# Tuning an antibody Fv against a Methylobacterium HPt domain

The binder covered a mostly helical patch on an HPt domain-containing protein from Methylobacterium, a surface mixing hydrophobic side chains with charged and polar ones. All structures and binding outcomes here were computed, and none was measured.

Target sequence: MVQDAPDRPAPPVYDSRTLEELEGIFGRTRLMDLLDRLKTEIGERLQAPVAERAALGQDAHTLLSVSGSLGFLDLSSRCSEVERACLQGADLTAPLAAARKSAATAVAAIRALQDRT

Starting Fv: VH: QVQLVQSGAEVKKPGASVKVSCKASGYRSHNVYISWVRQAPGQGIEWMGWIKLYRGTTNYAQKVQGRVTMTTDRSTSTAYMDLRSLRSDDTAVYYCARERIELGKRGGFYLVIDVWGQGTTVTVSS VL: DVVMTQSPLSLPVTLGQPASISCRSSQSLLNSFGLNALNWFQQRPGQSPRRLIYKASSRASGVPDRFSGSGSGTDFTLKISRVEAEDVGFYYCMQVLRLPFTFGGGTKVEIK

HC and LC mark the binder's heavy and light chains, each numbered sequentially rather than by an antibody scheme. Residues without a prefix belong to the target. Each round started from the working design, the best up to that point, and was compared with it.

## Round 1: LC L97Y

LC Leu97, in CDR-L3, only grazed Ile25. Swapping it for tyrosine was predicted to help binding, and the swap was kept. The tyrosine packed against Ile25, probably thanks to its longer reach. Elsewhere, LC Ser32 gained hydrogen bonds to Glu21 and HC Leu111 met Phe26, while HC Asn31 left Asp33 and LC Phe33 left Leu22.

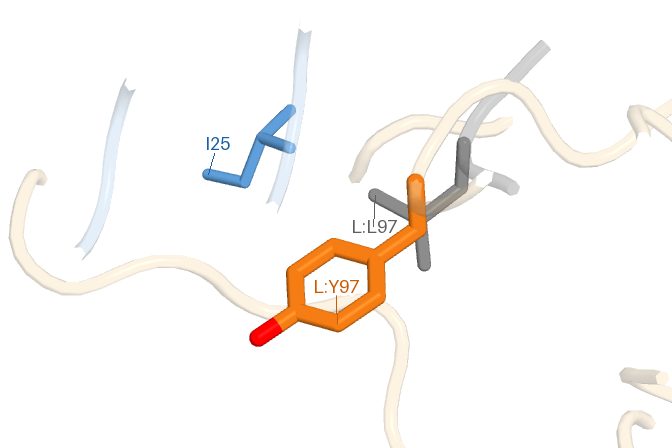
LC L97Y beside Ile25, with the old side chain gray, the new one orange and target residues blue. Each close-up shows one of several predicted models, with close polar atoms joined by dashes; the description keeps to bonds found in a majority of the models.

## Round 2: HC L103Y + K105N + Y110I

In CDR-H3, HC Leu103 lay against Ser65 and Val66, HC Lys105 had no stable contact, and HC Tyr110 brushed Phe26. Predicted affinity worsened sharply. The variant could not be placed reliably on the target, so its contacts offered no explanation, and no single swap could be blamed.

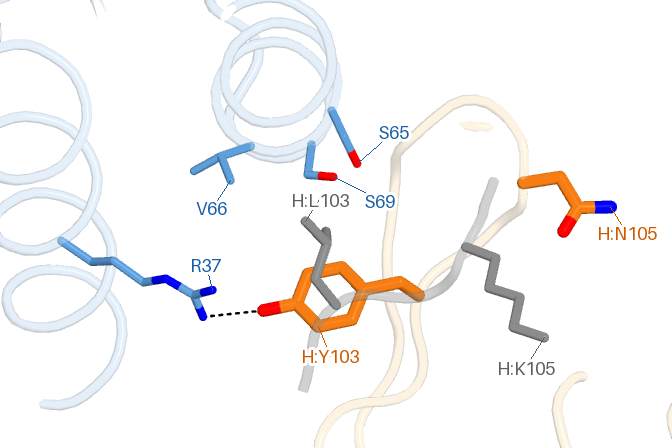
HC L103Y and K105N with Arg37, Ser65, Val66 and Ser69.

## Round 3: HC E99R

HC Glu99, in CDR-H3, packed against Arg30 and formed a salt bridge with it. Carrying arginine there, the binder was severely impaired in predicted binding. Again no trustworthy pose emerged, but the likely reason was simple: the swap removed Arg30's counter-charge and put another positive group in its place.

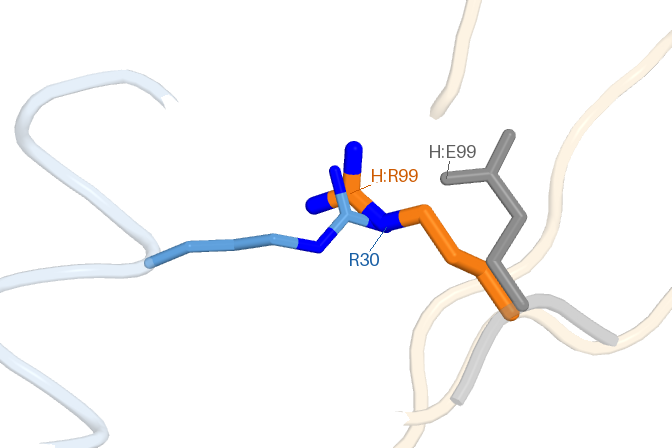
HC E99R near Arg30, with the variant laid onto the earlier design's pose.

## Round 4: HC G108Y + F109V + LC F33L

The backbone of HC Gly108 hydrogen-bonded to Ser69, HC Phe109 nestled among Phe26, Leu34, Ser69 and Leu70, and LC Phe33 rested on Ser69. The working design remained by far the better predicted binder.

HC Tyr108 lost the hydrogen bond. HC Val109 touched Leu22, Phe26 and Ser69 but missed Leu34 and Leu70, and LC Leu33 merely skimmed Glu21 and Leu22. Smaller side chains probably underfilled this hydrophobic area, though the lost bond could also have mattered.

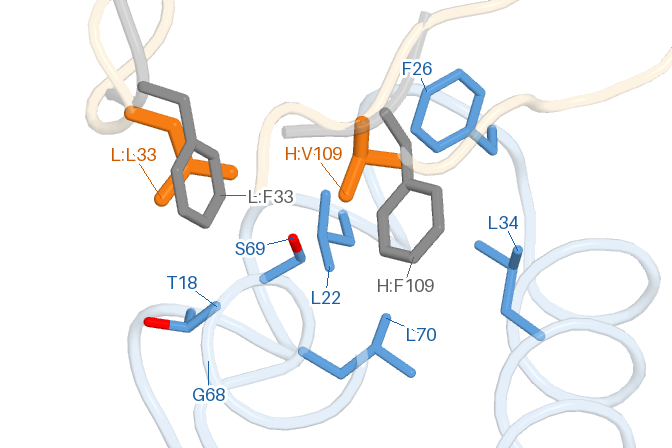
HC F109V and LC F33L with surrounding residues including Phe26, Leu34, Ser69 and Leu70.

## Round 5: LC N31T

LC Asn31, in CDR-L1, sat at the fringe of Glu21 and Ile25. With threonine, the prediction was for enhanced binding, and the swap was carried forward. Threonine touched the same residues just as lightly, so its own contacts did not explain the gain. Nearby LC Phe33 now packed against Gly68, hinting that the loop had settled differently.

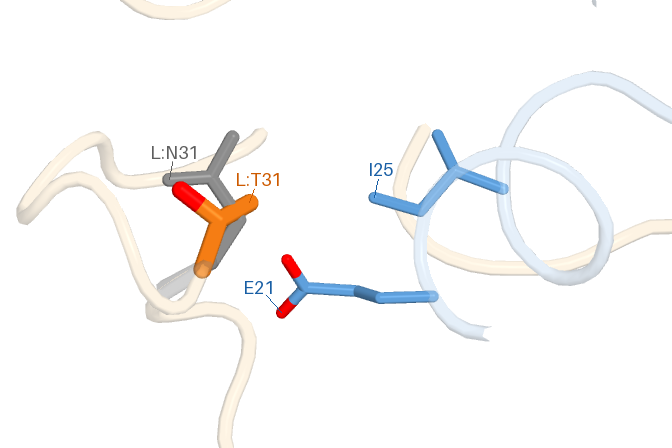
LC N31T beside Glu21 and Ile25.

## Round 6: HC L111Y

HC Leu111, in CDR-H3, packed against Phe26. The tyrosine variant came out far behind in predicted affinity. Its ring reached Arg30 as well as Phe26, but HC Glu99 lost its packing against Arg30. The added bulk may have crowded that charged pair.

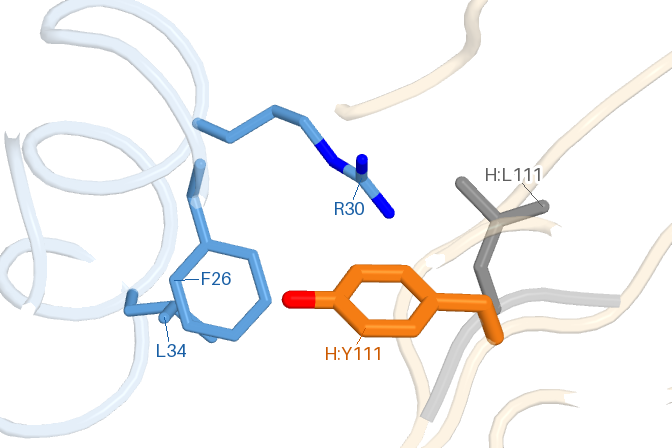
HC L111Y with Phe26, Arg30 and Leu34, the old binder laid onto the new pose.

## Round 7: HC E99D + LC L99Y

HC Glu99 was salt-bridged to Arg30, while LC Leu99, in CDR-L3, hovered over the stretch from Gly24 to Gly27. Together the swaps were predicted to help binding, and both entered the working design.

The shorter aspartate kept the salt bridge. The tyrosine packed against Phe26 and hydrogen-bonded to its backbone, making use of both a ring and a hydroxyl. That was a plausible source of the gain, but neither swap was tested alone.

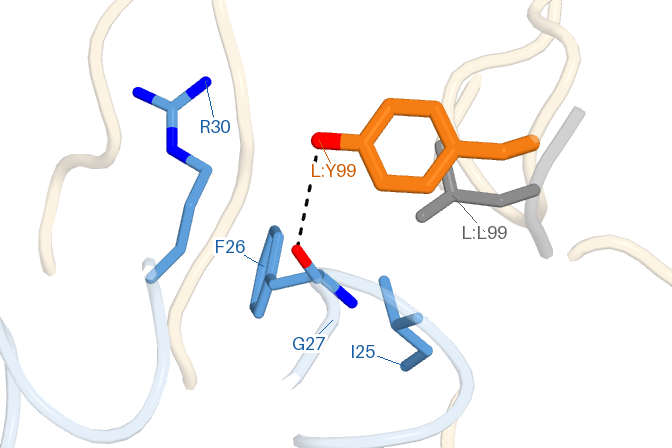
LC L99Y with Ile25, Phe26, Gly27 and Arg30.

## Round 8: HC F109V + LC F33I

HC Phe109 still occupied its hydrophobic site, and LC Phe33 now lay against Thr18, Gly68 and Ser69. Predicted affinity fell steeply. Valine again missed Leu34 and Leu70, and isoleucine made no lasting contact. New CDR-H3 contacts with Arg37 and Leu70 did not compensate. Since HC Gly108 was unchanged this time, removing the two rings was evidently damaging enough.

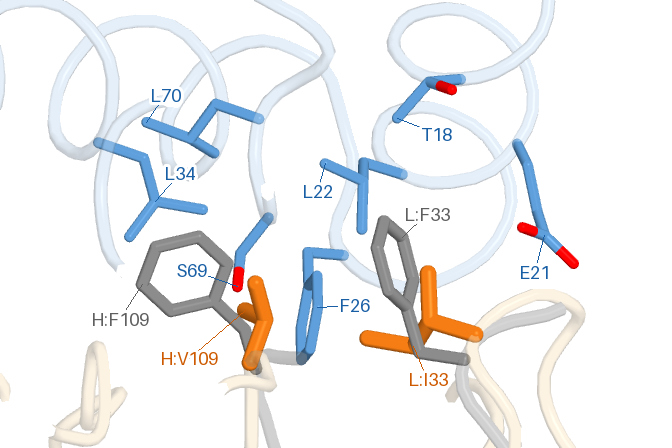
HC F109V and LC F33I with nearby residues including Thr18, Phe26, Leu34 and Leu70.

## Round 9: HC L103M

HC Leu103 packed against Ser65 and Val66. With methionine there, the binder was impaired in predicted binding. The partners stayed the same, leaving the cause unclear. Perhaps the branched, less flexible leucine fitted this surface more snugly.

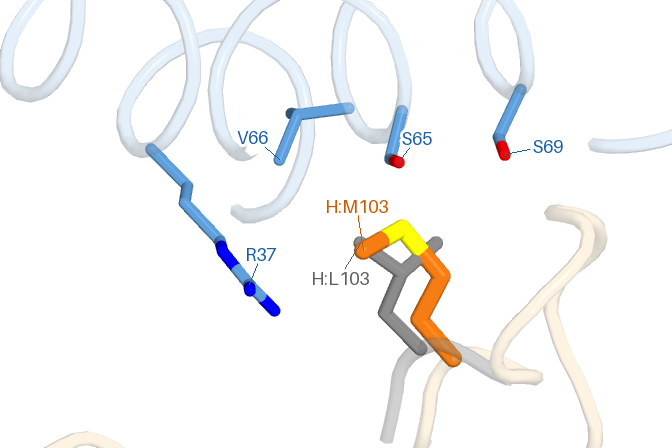
HC L103M with Arg37, Ser65, Val66 and Ser69.

## Round 10: HC L111A

HC Leu111 rested against Phe26. The alanine variant roughly matched the working design as a predicted binder and was not adopted. Alanine scarcely reached Phe26, and LC Tyr99 traded its hydrogen bond to the Phe26 backbone for one to Arg30. This position apparently tolerated lost bulk much better than added bulk.

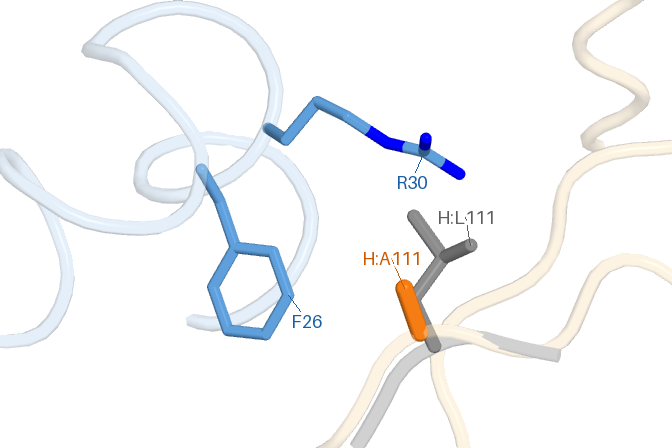
HC L111A beside Phe26 and Arg30.

## Round 11: HC L111A + LC L35I + F101Y

HC Leu111 was again the only one of the replaced residues on the target, at Phe26, as neither LC Leu35 in CDR-L1 nor LC Phe101 in CDR-L3 made steady contact. The prediction was for enhanced binding, and all three swaps were kept.

HC Ala111 grazed Phe26, LC Ile35 stayed off the target, and LC Tyr101 just reached Arg30. Because alanine alone had been neutral, the gain probably needed one or both LC swaps, though such faint contacts did not reveal how.

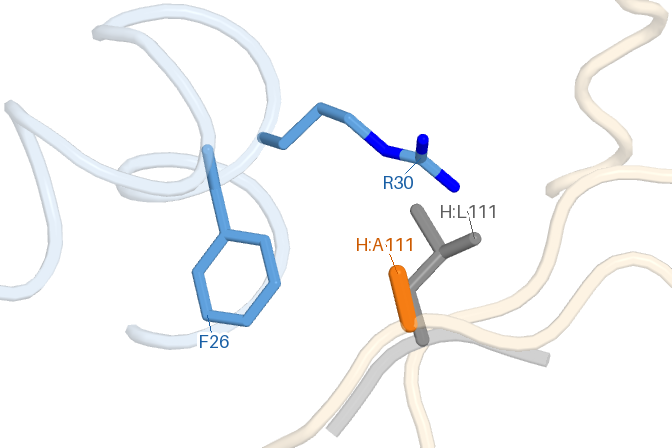
The HC L111A swap of this variant, with Phe26 and Arg30.

## Round 12: LC R98K

LC Arg98, in CDR-L3, packed against Gly24. The lysine variant came out about even in predicted affinity, so arginine stayed. Lysine only skimmed Gly24 and Ile25, suggesting that the closer packing had contributed little.

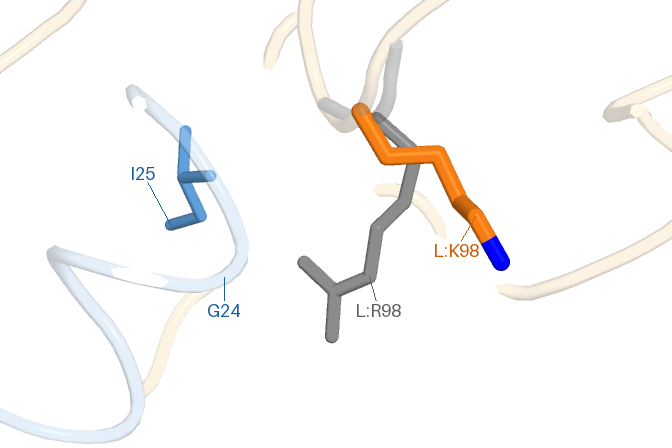
LC R98K beside Gly24 and Ile25.

## Round 13: HC T57D + D99E + LC Y99F

HC Thr57, in CDR-H2, touched Thr29. HC Asp99 held Arg30 through a salt bridge and a backbone hydrogen bond, and LC Tyr99 both packed against and hydrogen-bonded to Phe26. The set was predicted to hurt binding.

HC Asp57 still touched Thr29, HC Glu99 kept the salt bridge, and LC Phe99 kept the packing, but both hydrogen bonds disappeared. Their loss may have been the cost, although the new charge beside Thr29 could not be excluded.

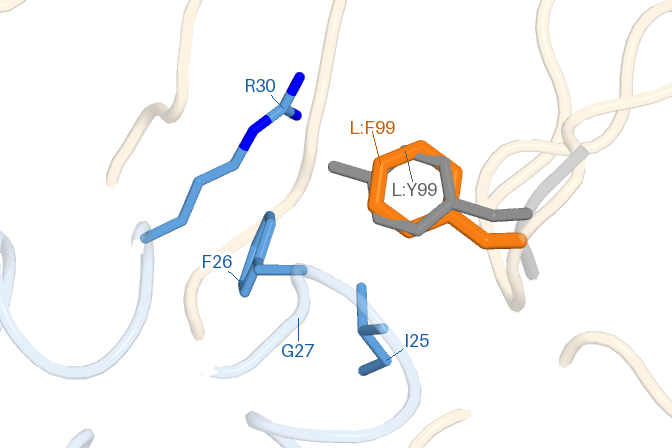
LC Y99F with Ile25, Phe26, Gly27 and Arg30.

## Round 14: HC F109R + Y110N

HC Phe109 contacted Phe26, Leu34, Ser69 and Leu70, while HC Tyr110 brushed Phe26. Predicted affinity worsened greatly. Arginine packed against Leu22 and Ser69 and hydrogen-bonded to the Ser69 backbone, while asparagine stayed peripheral. The pose shifted, pulling HC Leu103 off Ser65 and Val66 and breaking the HC Gly108 bond to Ser69. A charged group was probably a poor substitute for a ring among hydrophobic residues.

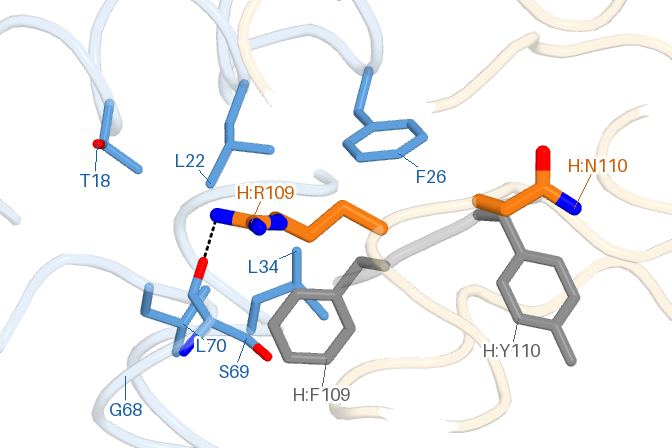
HC F109R and Y110N with residues including Leu22, Phe26, Leu34, Ser69 and Leu70.

## Round 15: LC Y97K

LC Tyr97 packed against Ile25. Carrying lysine, the binder was essentially unchanged in predicted binding, and tyrosine was retained. Lysine also lay against Ile25, presumably through its long aliphatic stem, so reach seemed to matter more here than aromaticity.

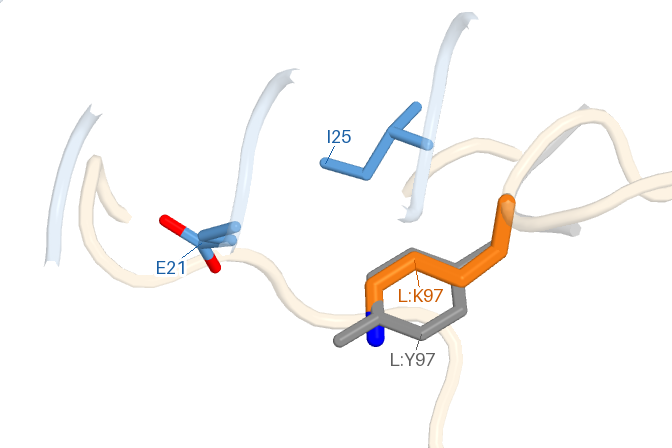
LC Y97K beside Glu21 and Ile25.

## Round 16: HC Y33W + D99Y

HC Tyr33, in CDR-H1, packed against Arg30 and Asp33 and hydrogen-bonded to the latter, while HC Asp99 paired with Arg30. The working design far outperformed this variant in predicted binding. Tryptophan preserved the packing without the hydrogen bond, and HC Tyr99 only grazed Phe26 and Arg30. Losing the salt bridge was a likely contributor, consistent with round 3.

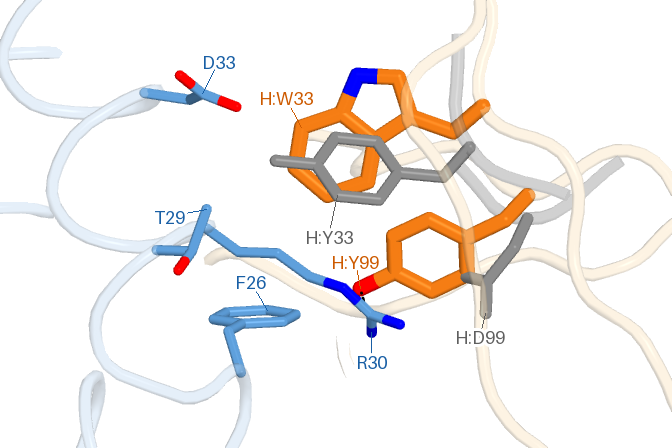
HC Y33W and D99Y with Phe26, Thr29, Arg30 and Asp33.

## Round 17: HC L103Y + Y110H + LC Y99H

HC Leu103 covered Ser65 and Val66, HC Tyr110 brushed Phe26, and LC Tyr99 engaged Phe26 and its backbone. The prediction was for greatly reduced binding. HC Tyr103 kept only Val66, HC His110 remained marginal, and LC His99 packed against Phe26 without the hydrogen bond. LC Tyr97 also came off Ile25. Several losses may have added up, and none could be singled out.

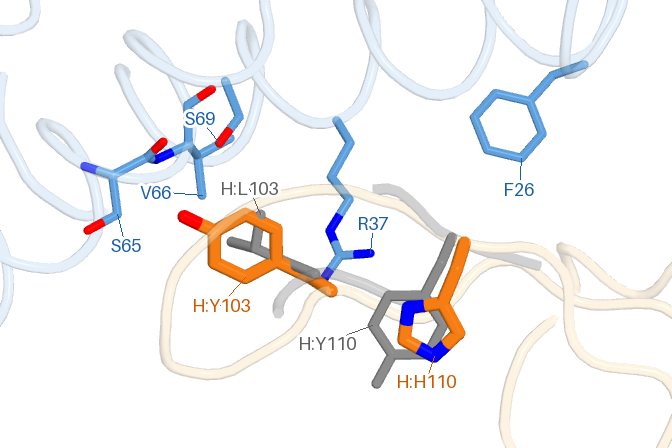
HC L103Y and Y110H with Phe26, Arg37, Ser65, Val66 and Ser69.

## The final design

The best design was the one from round 11, carrying HC E99D + L111A and LC N31T + L35I + L97Y + L99Y + F101Y. It was predicted to bind far better than the starting Fv, with a confidently modelled interface.

Final Fv: VH: QVQLVQSGAEVKKPGASVKVSCKASGYRSHNVYISWVRQAPGQGIEWMGWIKLYRGTTNYAQKVQGRVTMTTDRSTSTAYMDLRSLRSDDTAVYYCARDRIELGKRGGFYAVIDVWGQGTTVTVSS VL: DVVMTQSPLSLPVTLGQPASISCRSSQSLLTSFGINALNWFQQRPGQSPRRLIYKASSRASGVPDRFSGSGSGTDFTLKISRVEAEDVGFYYCMQVYRYPYTFGGGTKVEIK

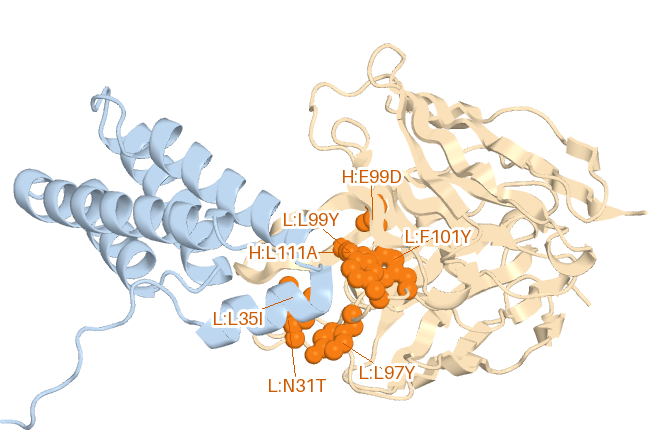
The final complex, with the target pale blue, the binder pale orange and side chains that differ from the start as orange spheres.

## What this target wants

The predictions favored an acid at HC position 99 opposite Arg30, with aspartate in the best design. Beside it, HC Tyr33 and HC Lys52 served Asp33 with a hydrogen bond and a salt bridge. On the hydrophobic side, they favored phenylalanine at HC 109 against Phe26, Leu34 and Leu70, supported by HC Ile101, and leucine at HC 103 over Ser65 and Val66. HC Gly108 and LC Phe33 covered Ser69, although these positions and HC 109 were only ever changed in combination.

The predicted gains all involved the light chain, favoring threonine at LC 31, a long side chain at LC 97 to reach Ile25, and, less certainly, tyrosine at LC 99 against Phe26. The predictions argued against placing a positive charge opposite Arg30, adding bulk at HC 111, replacing HC Leu103, or trading the two phenylalanine rings for smaller side chains.